# Fitting a helical minibinder to a BlaI/MecI/CopY family regulator

The target, a BlaI/MecI/CopY family transcriptional regulator from Verrucomicrobium: MKRKLHELSRRERQIMELILVKGSASAAEVEAGIPDAPSYSAIRALLRILEEKGHLKHREEGGRYVYEPIEAPQTASRSALQQVVKTFFGGSLADAVAAFVDDKDGDLSSDELKRLEDIIKKAGKPGSEPRAS

The starting binder, 70 residues with three helices: DKKEKRALAEFAKKFEEIFEKYKKGGESKQVVFKKFNQLVDEAEEGGYSEELIKGLFPIYFIFIYLIIQQ

Modelled complex:
């Protein structure tokens, strides 16, 4: 059995965090931006792994690969919420939302609430699917 | 199970406390991400089930994305 080491390794998380902040990055930019960075070849291998895991995509600019998140942050947040609901709330988005809302006084912005509502609607409908853009 | 849900909620609360402090200003995104990763490390070292760890990563990503959107 091959274990998915908790989705992302520590190094993979560092790279994702940097790319999310910058919007995109080449391997050289990742190497420059990470404290105690691993070797350039290790960074390239980790970027390939993140792409294989479905977290990054690349484009070519000036003869080099530039990596960017495969999903927009709002879409990625929806996928994350769906995973939590599936794992801990038996697929009940209403229970998950209620738990978060009851625990806090509604610190969520109107945009954040709308995103949550959209996730709930799309997860509950036949043919729900991620958007291409 | 109930104890797994409570543990996940406790971690989520810790992520939220870090996010609220970030919203008040004064910390870089890099420092905040380091704190988030310390929470992930704590959970991985704390002997929690694989199910809790699988639930924690989406919460980690939610707060990363909230930071990015600030």
């Amino acid at each position: 059995m091959k274990r998915k080491l908790h989705e992302l390794s520590r190094r993979e998380r560092q790279i994702m965090e940097l790319i999310l902040v910058k919007g995109s990055a080449s391997a050289a930019e990742v190497e420059a931006g990470i404290p105690d960075a691993p070797s350039y070849s290790a960074i390239r291998a980790l970027l390939r792994i993140l792409e294989e895991k479905g977290h990054l995509k690349h484009r070519e600019e000036g003869g080099r690969y530039v990596y960017e998140p495969i999903e927009a942050p709002q879409t990625a947040s929806r996928s994350a919420l769906q995973q939590v609901v599936k794992t801990f709330f038996g697929g009940s988005l209403a229970d998950a939302v209620a738990a978060f809302v009851d625990d806090k006084d509604g610190d969520l912005s109107s945009d954040e609430l709308k995103r949550l509502e959209d996730i709930i609607k799309k997860a509950g409908k036949p043919g729900s699917e991620p958007r291409a853009s | 199970d109930k104890k797994e849900k409570r543990a996940l909620a406790e971690f989520a609360k810790k992520f939220e406390e870090i996010f609220e402090k970030y919203k008040k200003g004064g910390e870089s995104k890099q420092v905040v991400f380091k704190k988030f990763n310390q929470l992930v490390d704590e959970a991985e070292e704390g002997g929690y089930s694989e199910e809790l760890i699988k639930g924690l990563f989406p919460i980690y990503f939610i707060f990363i994305y909230l930071i990015i959107q600030q």

The site on the target is mostly helical. The binder's third helix lies along a largely nonpolar surface that includes target Leu20, Ala80, Leu81 and Val84. Its second helix meets the charged target residues Arg13 and Glu17, while its first touches target Phe88 and Asp103.

Nothing here has been tested at the bench: all structures and effects on binding are computed. Each design is compared with the working design, the best one so far.

## Design 1: E20D, D41E

Binder Glu20 has no stable target contact, while Asp41 forms a salt bridge with target Arg13. The design ranks worse, and the starting sequence stays. No reliable pose emerges. Both mutations preserve charge, so side-chain length may matter, but there are no contacts to show how.

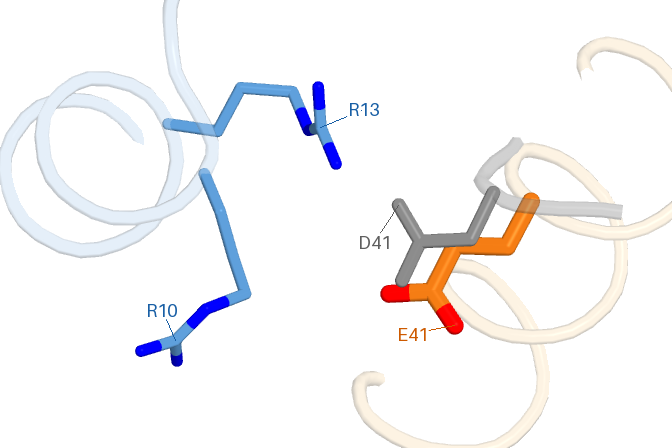
D41E beside target Arg10 and Arg13, with the old side chain gray, the new one orange and target residues blue. These views use one predicted model apiece and draw its polar contacts as dashes; the text follows the consensus of the predictions, so the two can differ.

## Design 2: E50D, E51D, I64V

In the binder's third helix, Glu50 makes no lasting contact, Glu51 grazes target Thr87 and Phe88, and Ile64 rests against target Glu17. Shortening all three strengthens the modelled interaction, and this becomes the working design. Asp50 remains free, Asp51 brushes target Phe88, and Val64 just reaches target Leu20. These sparse contacts do not explain the gain.

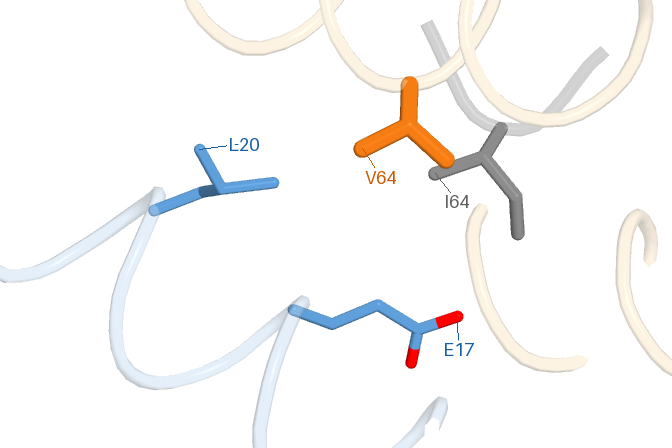
I64V with target Glu17 and Leu20.

## Design 3: E17K, K54E, P58L

Binder Glu17 has no regular partner, Lys54 grazes target Glu7, and Pro58 lies against target Ala80, Gln83 and Val84. The design ranks far better, and all three mutations are kept.

Glu54 hydrogen-bonds to target Gln83, Leu58 adds target His6 to the proline's contacts, and Lys17 stays unengaged. Leucine plausibly fills this mostly nonpolar patch better, and it restores the backbone hydrogen bond that proline denies a helix. The mutations' separate contributions are unknown.

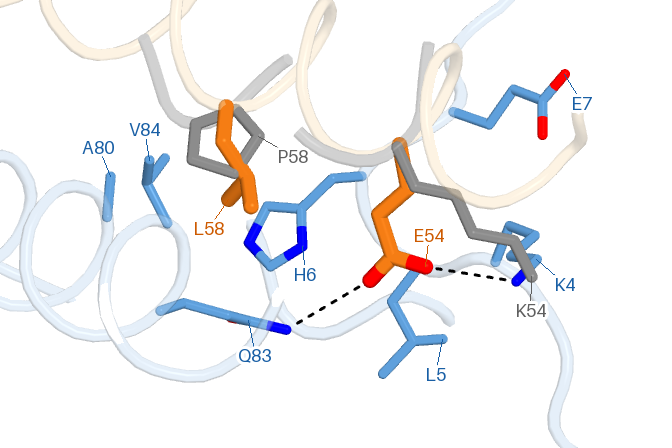
P58L and K54E among target Lys4, Leu5, His6, Glu7, Ala80, Gln83 and Val84.

## Design 4: L56I, Q69S

Binder Leu56 makes no consistent target contact, whereas Gln69 leans on target Pro73 and Gln74. Together the mutations are predicted to boost binding, and both carry forward. Neither new side chain holds on to the target. Elsewhere, binder Leu8 gains target Phe89, Leu52 gains target Phe88 and Ile53 gains target His6, so the benefit may come from a small resettling of the interface.

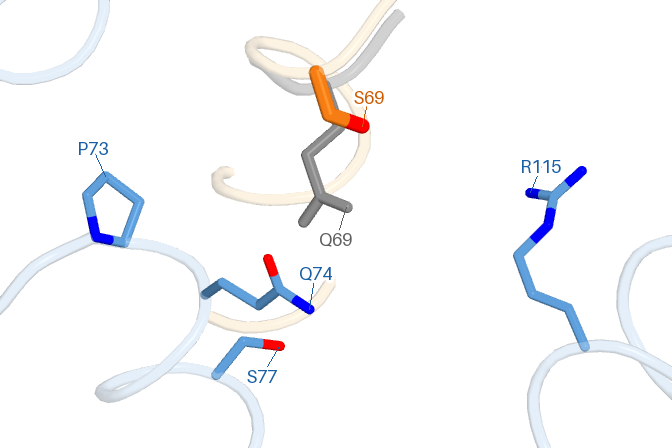
Q69S near target Pro73, Gln74, Ser77 and Arg115.

## Design 5: F19V, L58E

Binder Phe19 has no stable target contact, and Leu58 now nestles among target Leu5, Ala80, Gln83 and Val84. The modelled interaction gets much weaker, so design 4 stays. Glu58 occupies the same patch, while binder Glu54 loses its hold on target Lys4 and Leu5. Burying a carboxylate among nonpolar groups is probably costly, though F19V could also disturb the binder's own packing.

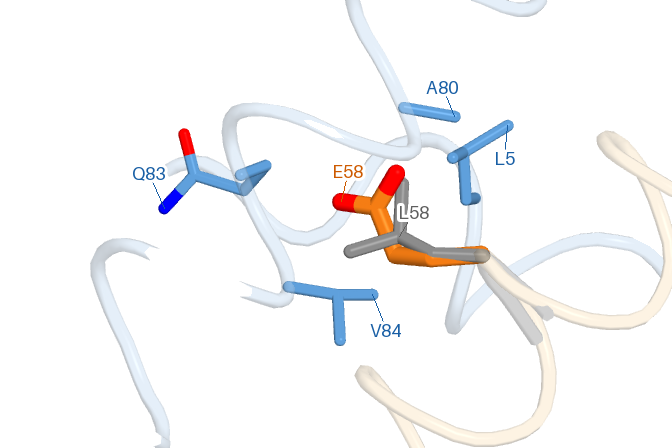
L58E against target Leu5, Ala80, Gln83 and Val84.

## Design 6: K5H, L8F, D50H

Binder Lys5 touches target Phe89, Leu8 touches both Phe88 and Phe89, and Asp50 skims target His6. This combination ranks worse and is dropped. His5 contacts both target rings, Phe8 additionally reaches target Val84 and Phe100, and His50 grazes target Arg3 and Glu7. However, binder Ile53 leaves target His6, and Glu54 loses its hydrogen bond to the target Leu5 backbone. Those losses may outweigh the added aromatic packing.

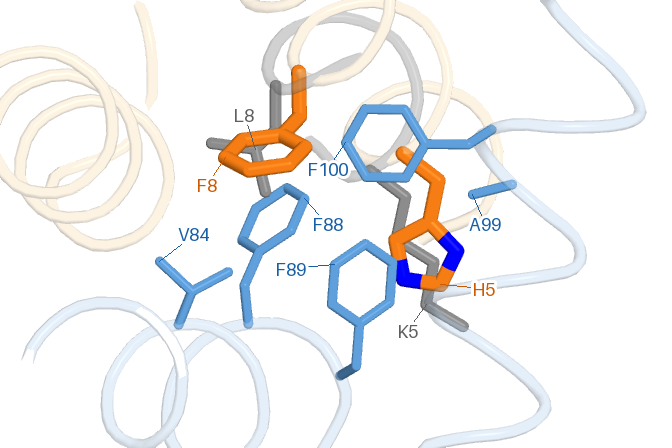
L8F and K5H by target Val84, Phe88, Phe89 and Phe100.

## Design 7: E20Y, D50S

Binder Glu20 is still without a partner, and Asp50 only brushes target His6. The pair is predicted to diminish binding sharply and is not retained. Tyr20 lies against target Glu112, and Ser50 grazes target Glu7. Binder Glu54 again loses its bond to the target Leu5 backbone, and it now sits near the like charge of target Glu7, which may contribute to the decline.

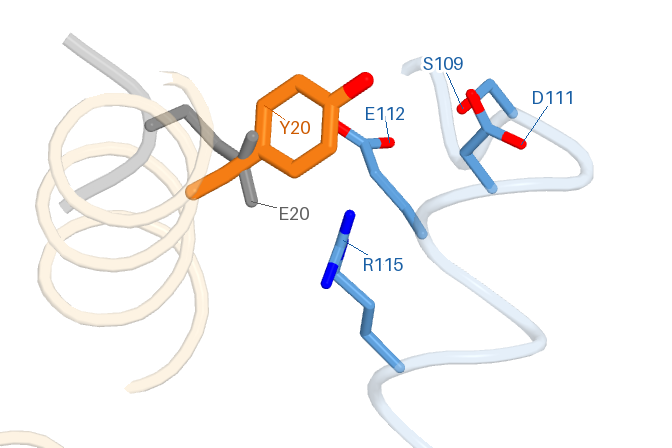
E20Y near target Ser109, Asp111, Glu112 and Arg115.

## Design 8: E16D, D50R

Binder Glu16 makes glancing contact with target Lys104, as Asp50 does with target His6. The design ranks far worse, leaving design 4 in place. Asp16 loses touch with the target, while Arg50 forms a salt bridge with target Glu7. As with histidine and serine at position 50, the binder's Ile53 contact and its Glu54 bond to the target Leu5 backbone disappear. Asp50 may therefore help position its neighbors, although it is never mutated alone.

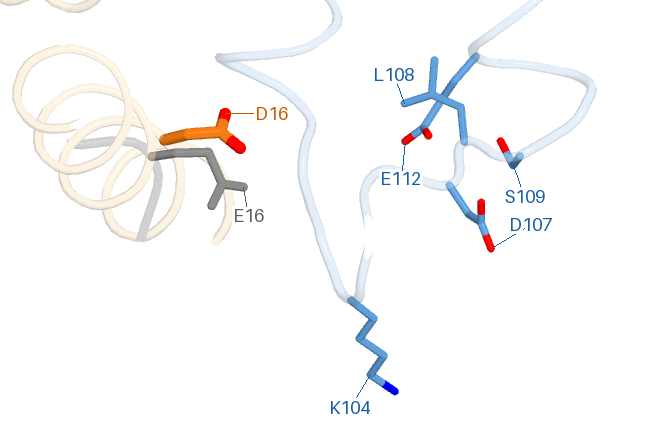
E16D near target Lys104, Asp107, Leu108 and Glu112.

## Design 9: L52M, E54Q, F57Q

Binder Leu52 rests on target Phe88. Glu54 lies against target Lys4 and Leu5, hydrogen-bonding to the Leu5 and His6 backbone and the His6 side chain. Phe57 covers target Leu5, His6 and Arg13. With all three replaced, the modelled interaction is far weaker, and the mutations are discarded.

The pose shifts. Met52 hardly reaches target Phe88, and Gln54 merely touches target His6. Gln57 hydrogen-bonds to the target backbone and Arg13, but these bonds apparently cannot replace the lost packing and the carboxylate's network.

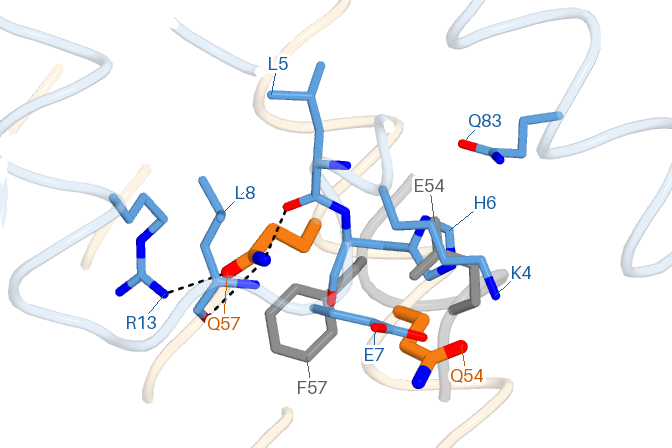
F57Q and E54Q among target Lys4, Leu5, His6, Leu8 and Arg13.

## Design 10: E20Q, K23G, Y60L

Binder Glu20 and Lys23 have no lasting target contacts. Tyr60 lies along target Arg13 and hydrogen-bonds to target Glu17. These mutations are predicted to diminish binding greatly and are set aside. Gln20 and Gly23 remain unengaged, and Leu60 scarcely reaches either of the tyrosine's partners. Losing both ring and hydroxyl is a likely cause, though glycine may also destabilize the first helix.

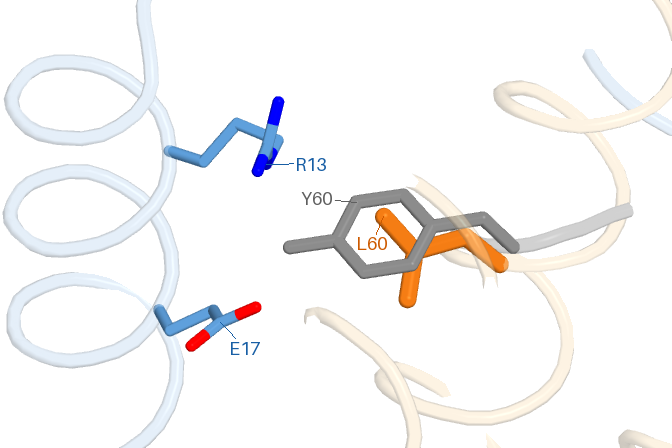
Y60L with target Arg13 and Glu17.

## Design 11: K13L, E54Q, I68M

Binder Lys13 touches target Lys104, Glu54 bonds to target Leu5 and His6, and Ile68 sits among target Leu20, Val21 and Pro73. The design ranks far worse, so design 4 continues. The pose is too uncertain to give new contacts. E54Q is shared with design 9, which suggests, without proving, that the carboxylate matters.

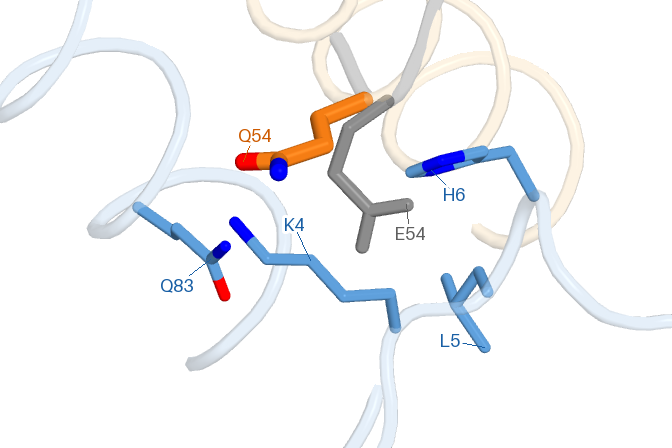
E54Q laid onto the earlier design's pose, beside target Lys4, Leu5, His6 and Gln83.

## Design 12: E16F, Y65V

Binder Glu16 only skims target Lys104, while Tyr65 spreads over target Leu20, Pro73, Ala76 and Ser77. The modelled interaction gets stronger, making this the new working design.

Phe16 settles against target Leu108, Glu112, Arg115, Leu116 and Ile119. The smaller Val65 meets target Pro73, Gln74 and Ser77. The ring plausibly helps by covering nonpolar side chains and the aliphatic stems of charged ones, but the valine may share the credit.

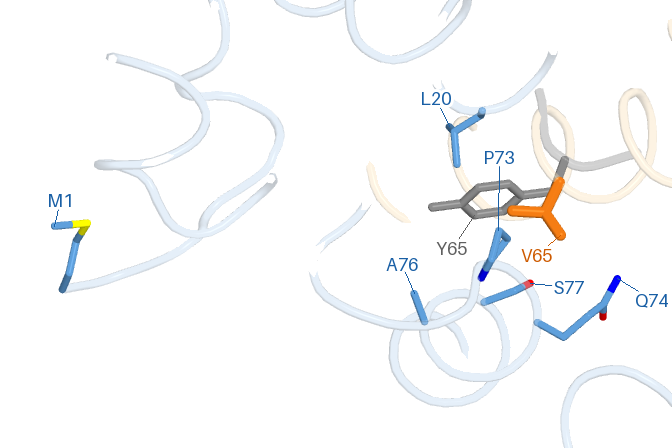
Y65V among target Leu20, Pro73, Gln74, Ala76 and Ser77.

## Design 13: E20D, V65S

Binder Glu20 now forms a salt bridge with target Arg115, close to the like-charged target Glu112. Val65 contacts target Pro73, Gln74 and Ser77. The design ranks worse and is not adopted. Asp20 preserves the salt bridge, but Ser65 loses target Gln74, and binder Phe61 and Leu66 lose target Ser77 and Ile119, respectively. Serine may offer too little nonpolar surface here.

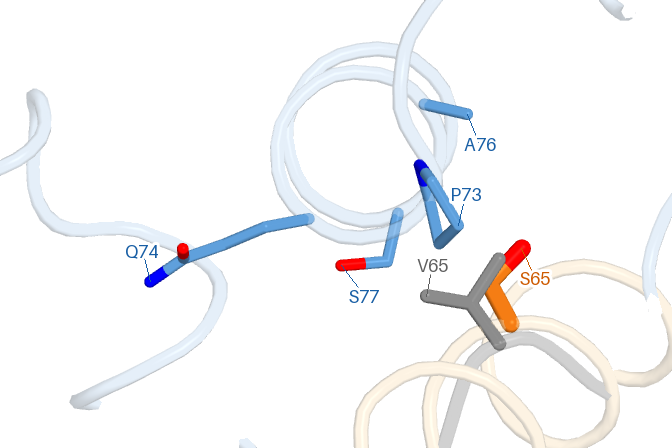
V65S beside target Pro73, Gln74, Ala76 and Ser77.

## Design 14: E4R, A9I, F57L

Binder Glu4 touches target Phe88, Ala9 touches target Phe100, and Phe57 spans target Leu5, His6 and Arg13. Predicted binding is essentially unchanged, and design 12 stays. Arg4 only grazes target Phe88, Ile9 adds target Ala99, and Leu57 keeps target Leu5 and His6 but loses Arg13. Position 57 seems to tolerate another nonpolar side chain, although gains and losses could be cancelling.

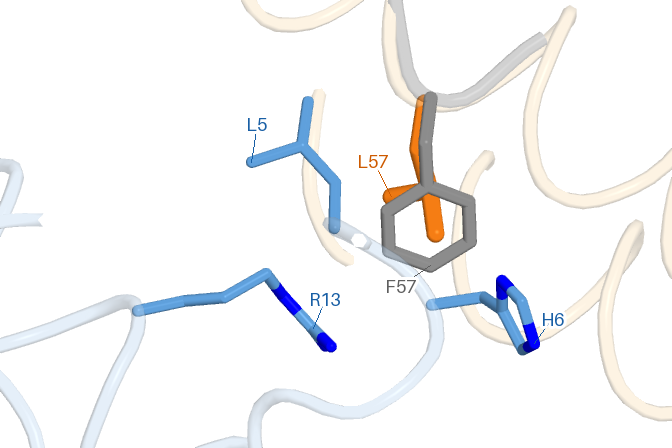
F57L against target Leu5, His6 and Arg13.

## Design 15: D51N, F61M, I68Y

Binder Asp51 rests on target Thr87, Phe61 on target Leu5, Ala76 and Ser77, and Ile68 on target Leu20, Val21 and Pro73. The modelled interaction weakens substantially, and none of the mutations is kept. Asn51 makes only glancing contacts, Met61 trades target Ala76 and Ser77 for Leu20, and Tyr68 retains the isoleucine's partners. The ring at 61 may fit its space better, but any of the three could be responsible.

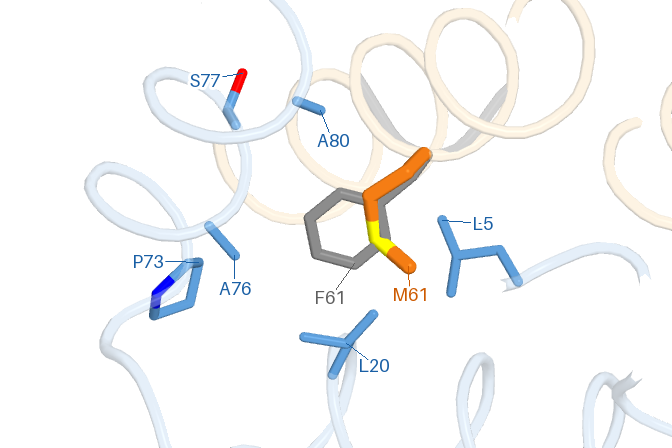
F61M among target Leu5, Leu20, Ala76 and Ser77.

## Design 16: A9I, E20D

Binder Ala9 contacts target Phe100, and Glu20 pairs with target Arg115. The design ranks about the same, so the working design is unchanged. Ile9 again reaches target Ala99 while binder Leu8 loses target Phe100, perhaps an even exchange. Asp20 keeps the salt bridge. Its apparent harmlessness here points toward V65S as the liability in design 13 and, less directly, D41E in design 1.

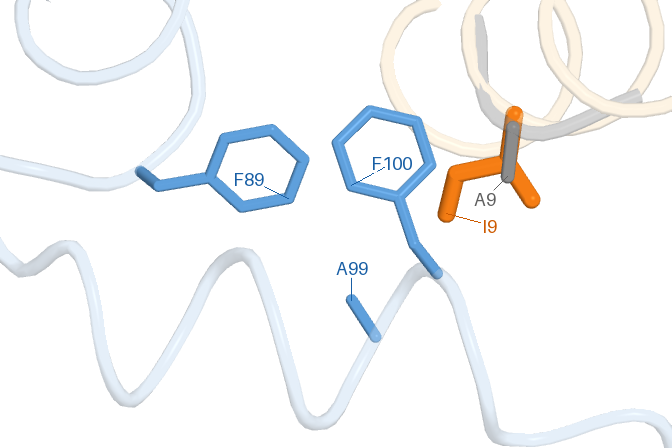
A9I near target Phe89, Ala99 and Phe100.

## Design 17: E20K, L58A

Binder Glu20 bridges to target Arg115, and Leu58 fills the patch formed by target Leu5, Ala80, Gln83 and Val84. The mutations are predicted to diminish binding and are left behind. Lys20 gives up the bridge, instead touching target Glu112 and hydrogen-bonding to the target Asp107 backbone. Ala58 hardly reaches the patch, so unfilled space is a plausible cost.

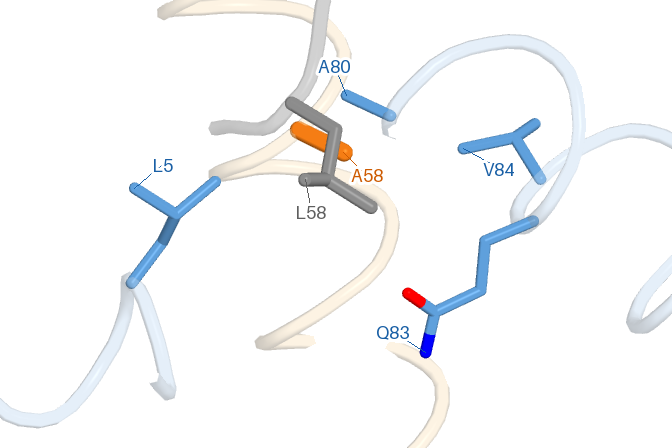
L58A with target Leu5, Ala80, Gln83 and Val84.

## Design 18: A12G, L58Y, F61L

Binder Ala12 touches target Phe100, Leu58 occupies its patch by target Val84, and Phe61 contacts target Leu5, Ala76 and Ser77. The result ranks worse, and design 12 remains. Gly12 only brushes target Phe100, Leu61 loses target Ser77, and Tyr58 keeps the leucine's partners without adding any. Thinner packing at 12 and 61, or crowding at 58, could account for the drop.

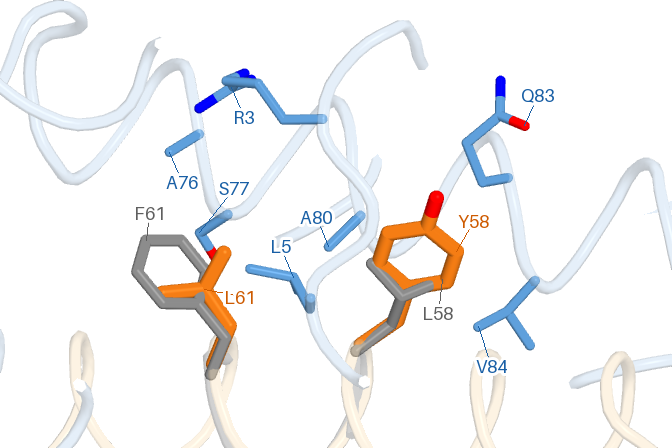
L58Y and F61L among target Leu5, Ala76, Ser77, Ala80, Gln83 and Val84.

## Design 19: K5F, D51W, L52Y

Binder Lys5, Asp51 and Leu52 lie against target Phe89, Thr87 and Phe88, respectively. Making all three aromatic leaves the modelled interaction far weaker, and the mutations are dropped. No dependable pose is found. The rings may overcrowd this edge of the site, but no contacts are available to confirm it.

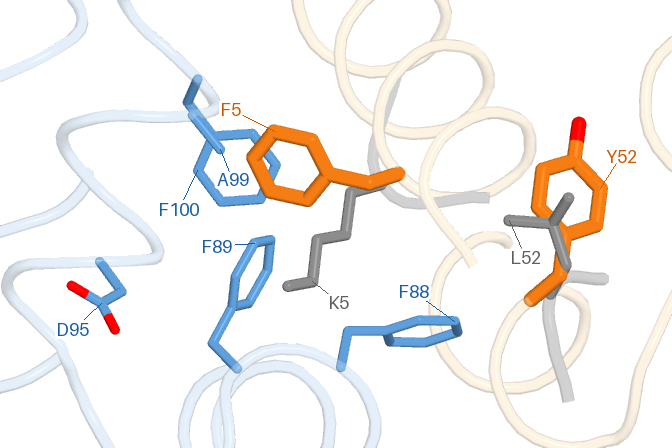
K5F and L52Y laid onto the earlier design's pose, near target Phe88, Phe89 and Phe100.

## The resulting binder

Design 12 is the best overall, ranking far better than the start with a confidently predicted interface. It carries E16F, E17K, E50D, E51D, K54E, L56I, P58L, I64V, Y65V and Q69S.

Its sequence: DKKEKRALAEFAKKFFKIFEKYKKGGESKQVVFKKFNQLVDEAEEGGYSDDLIEGIFLIYFIFVVLIISQ

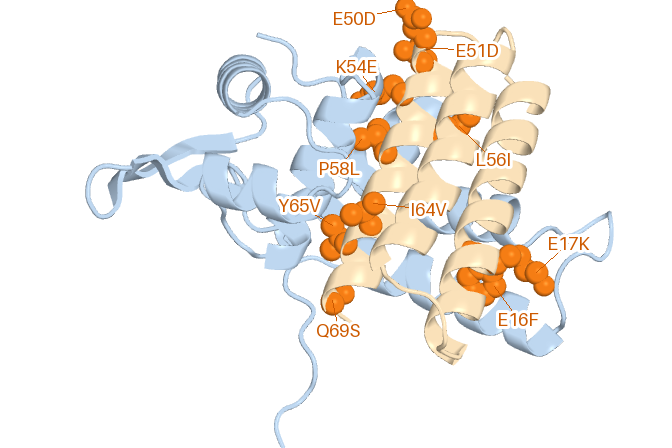
The final complex, with the target pale blue, the binder pale orange and side chains that differ from the start as orange spheres.

## What this target wants

Because every design changes several residues, these preferences are inferred. The predictions favor a nonpolar face on the binder's third helix: leucine at 58 against target Leu5, Ala80 and Val84, phenylalanine at 61, valine at 65, isoleucine at 68, and phenylalanine or leucine at 57. On the first helix, they favor phenylalanine at 16 against target Leu108, Leu116 and Ile119, with Leu8 and Ala12 meeting the target's phenylalanines.

The preferred polar contacts are specific: binder Glu54 to target Leu5 and His6, Tyr60 to target Glu17, Asp41 to target Arg13, and either acid at 20 to target Arg115. Aspartate is also favored at binder position 50, despite little direct contact.

The predictions argue against a charged, tiny or bulky residue at binder position 58, glutamine at 54, serine at 65, and aromatic rings placed together at 5, 51 and 52. They favor preserving the packing and hydrogen bonds around target Leu5 and His6 over adding a ring or salt bridge at their expense.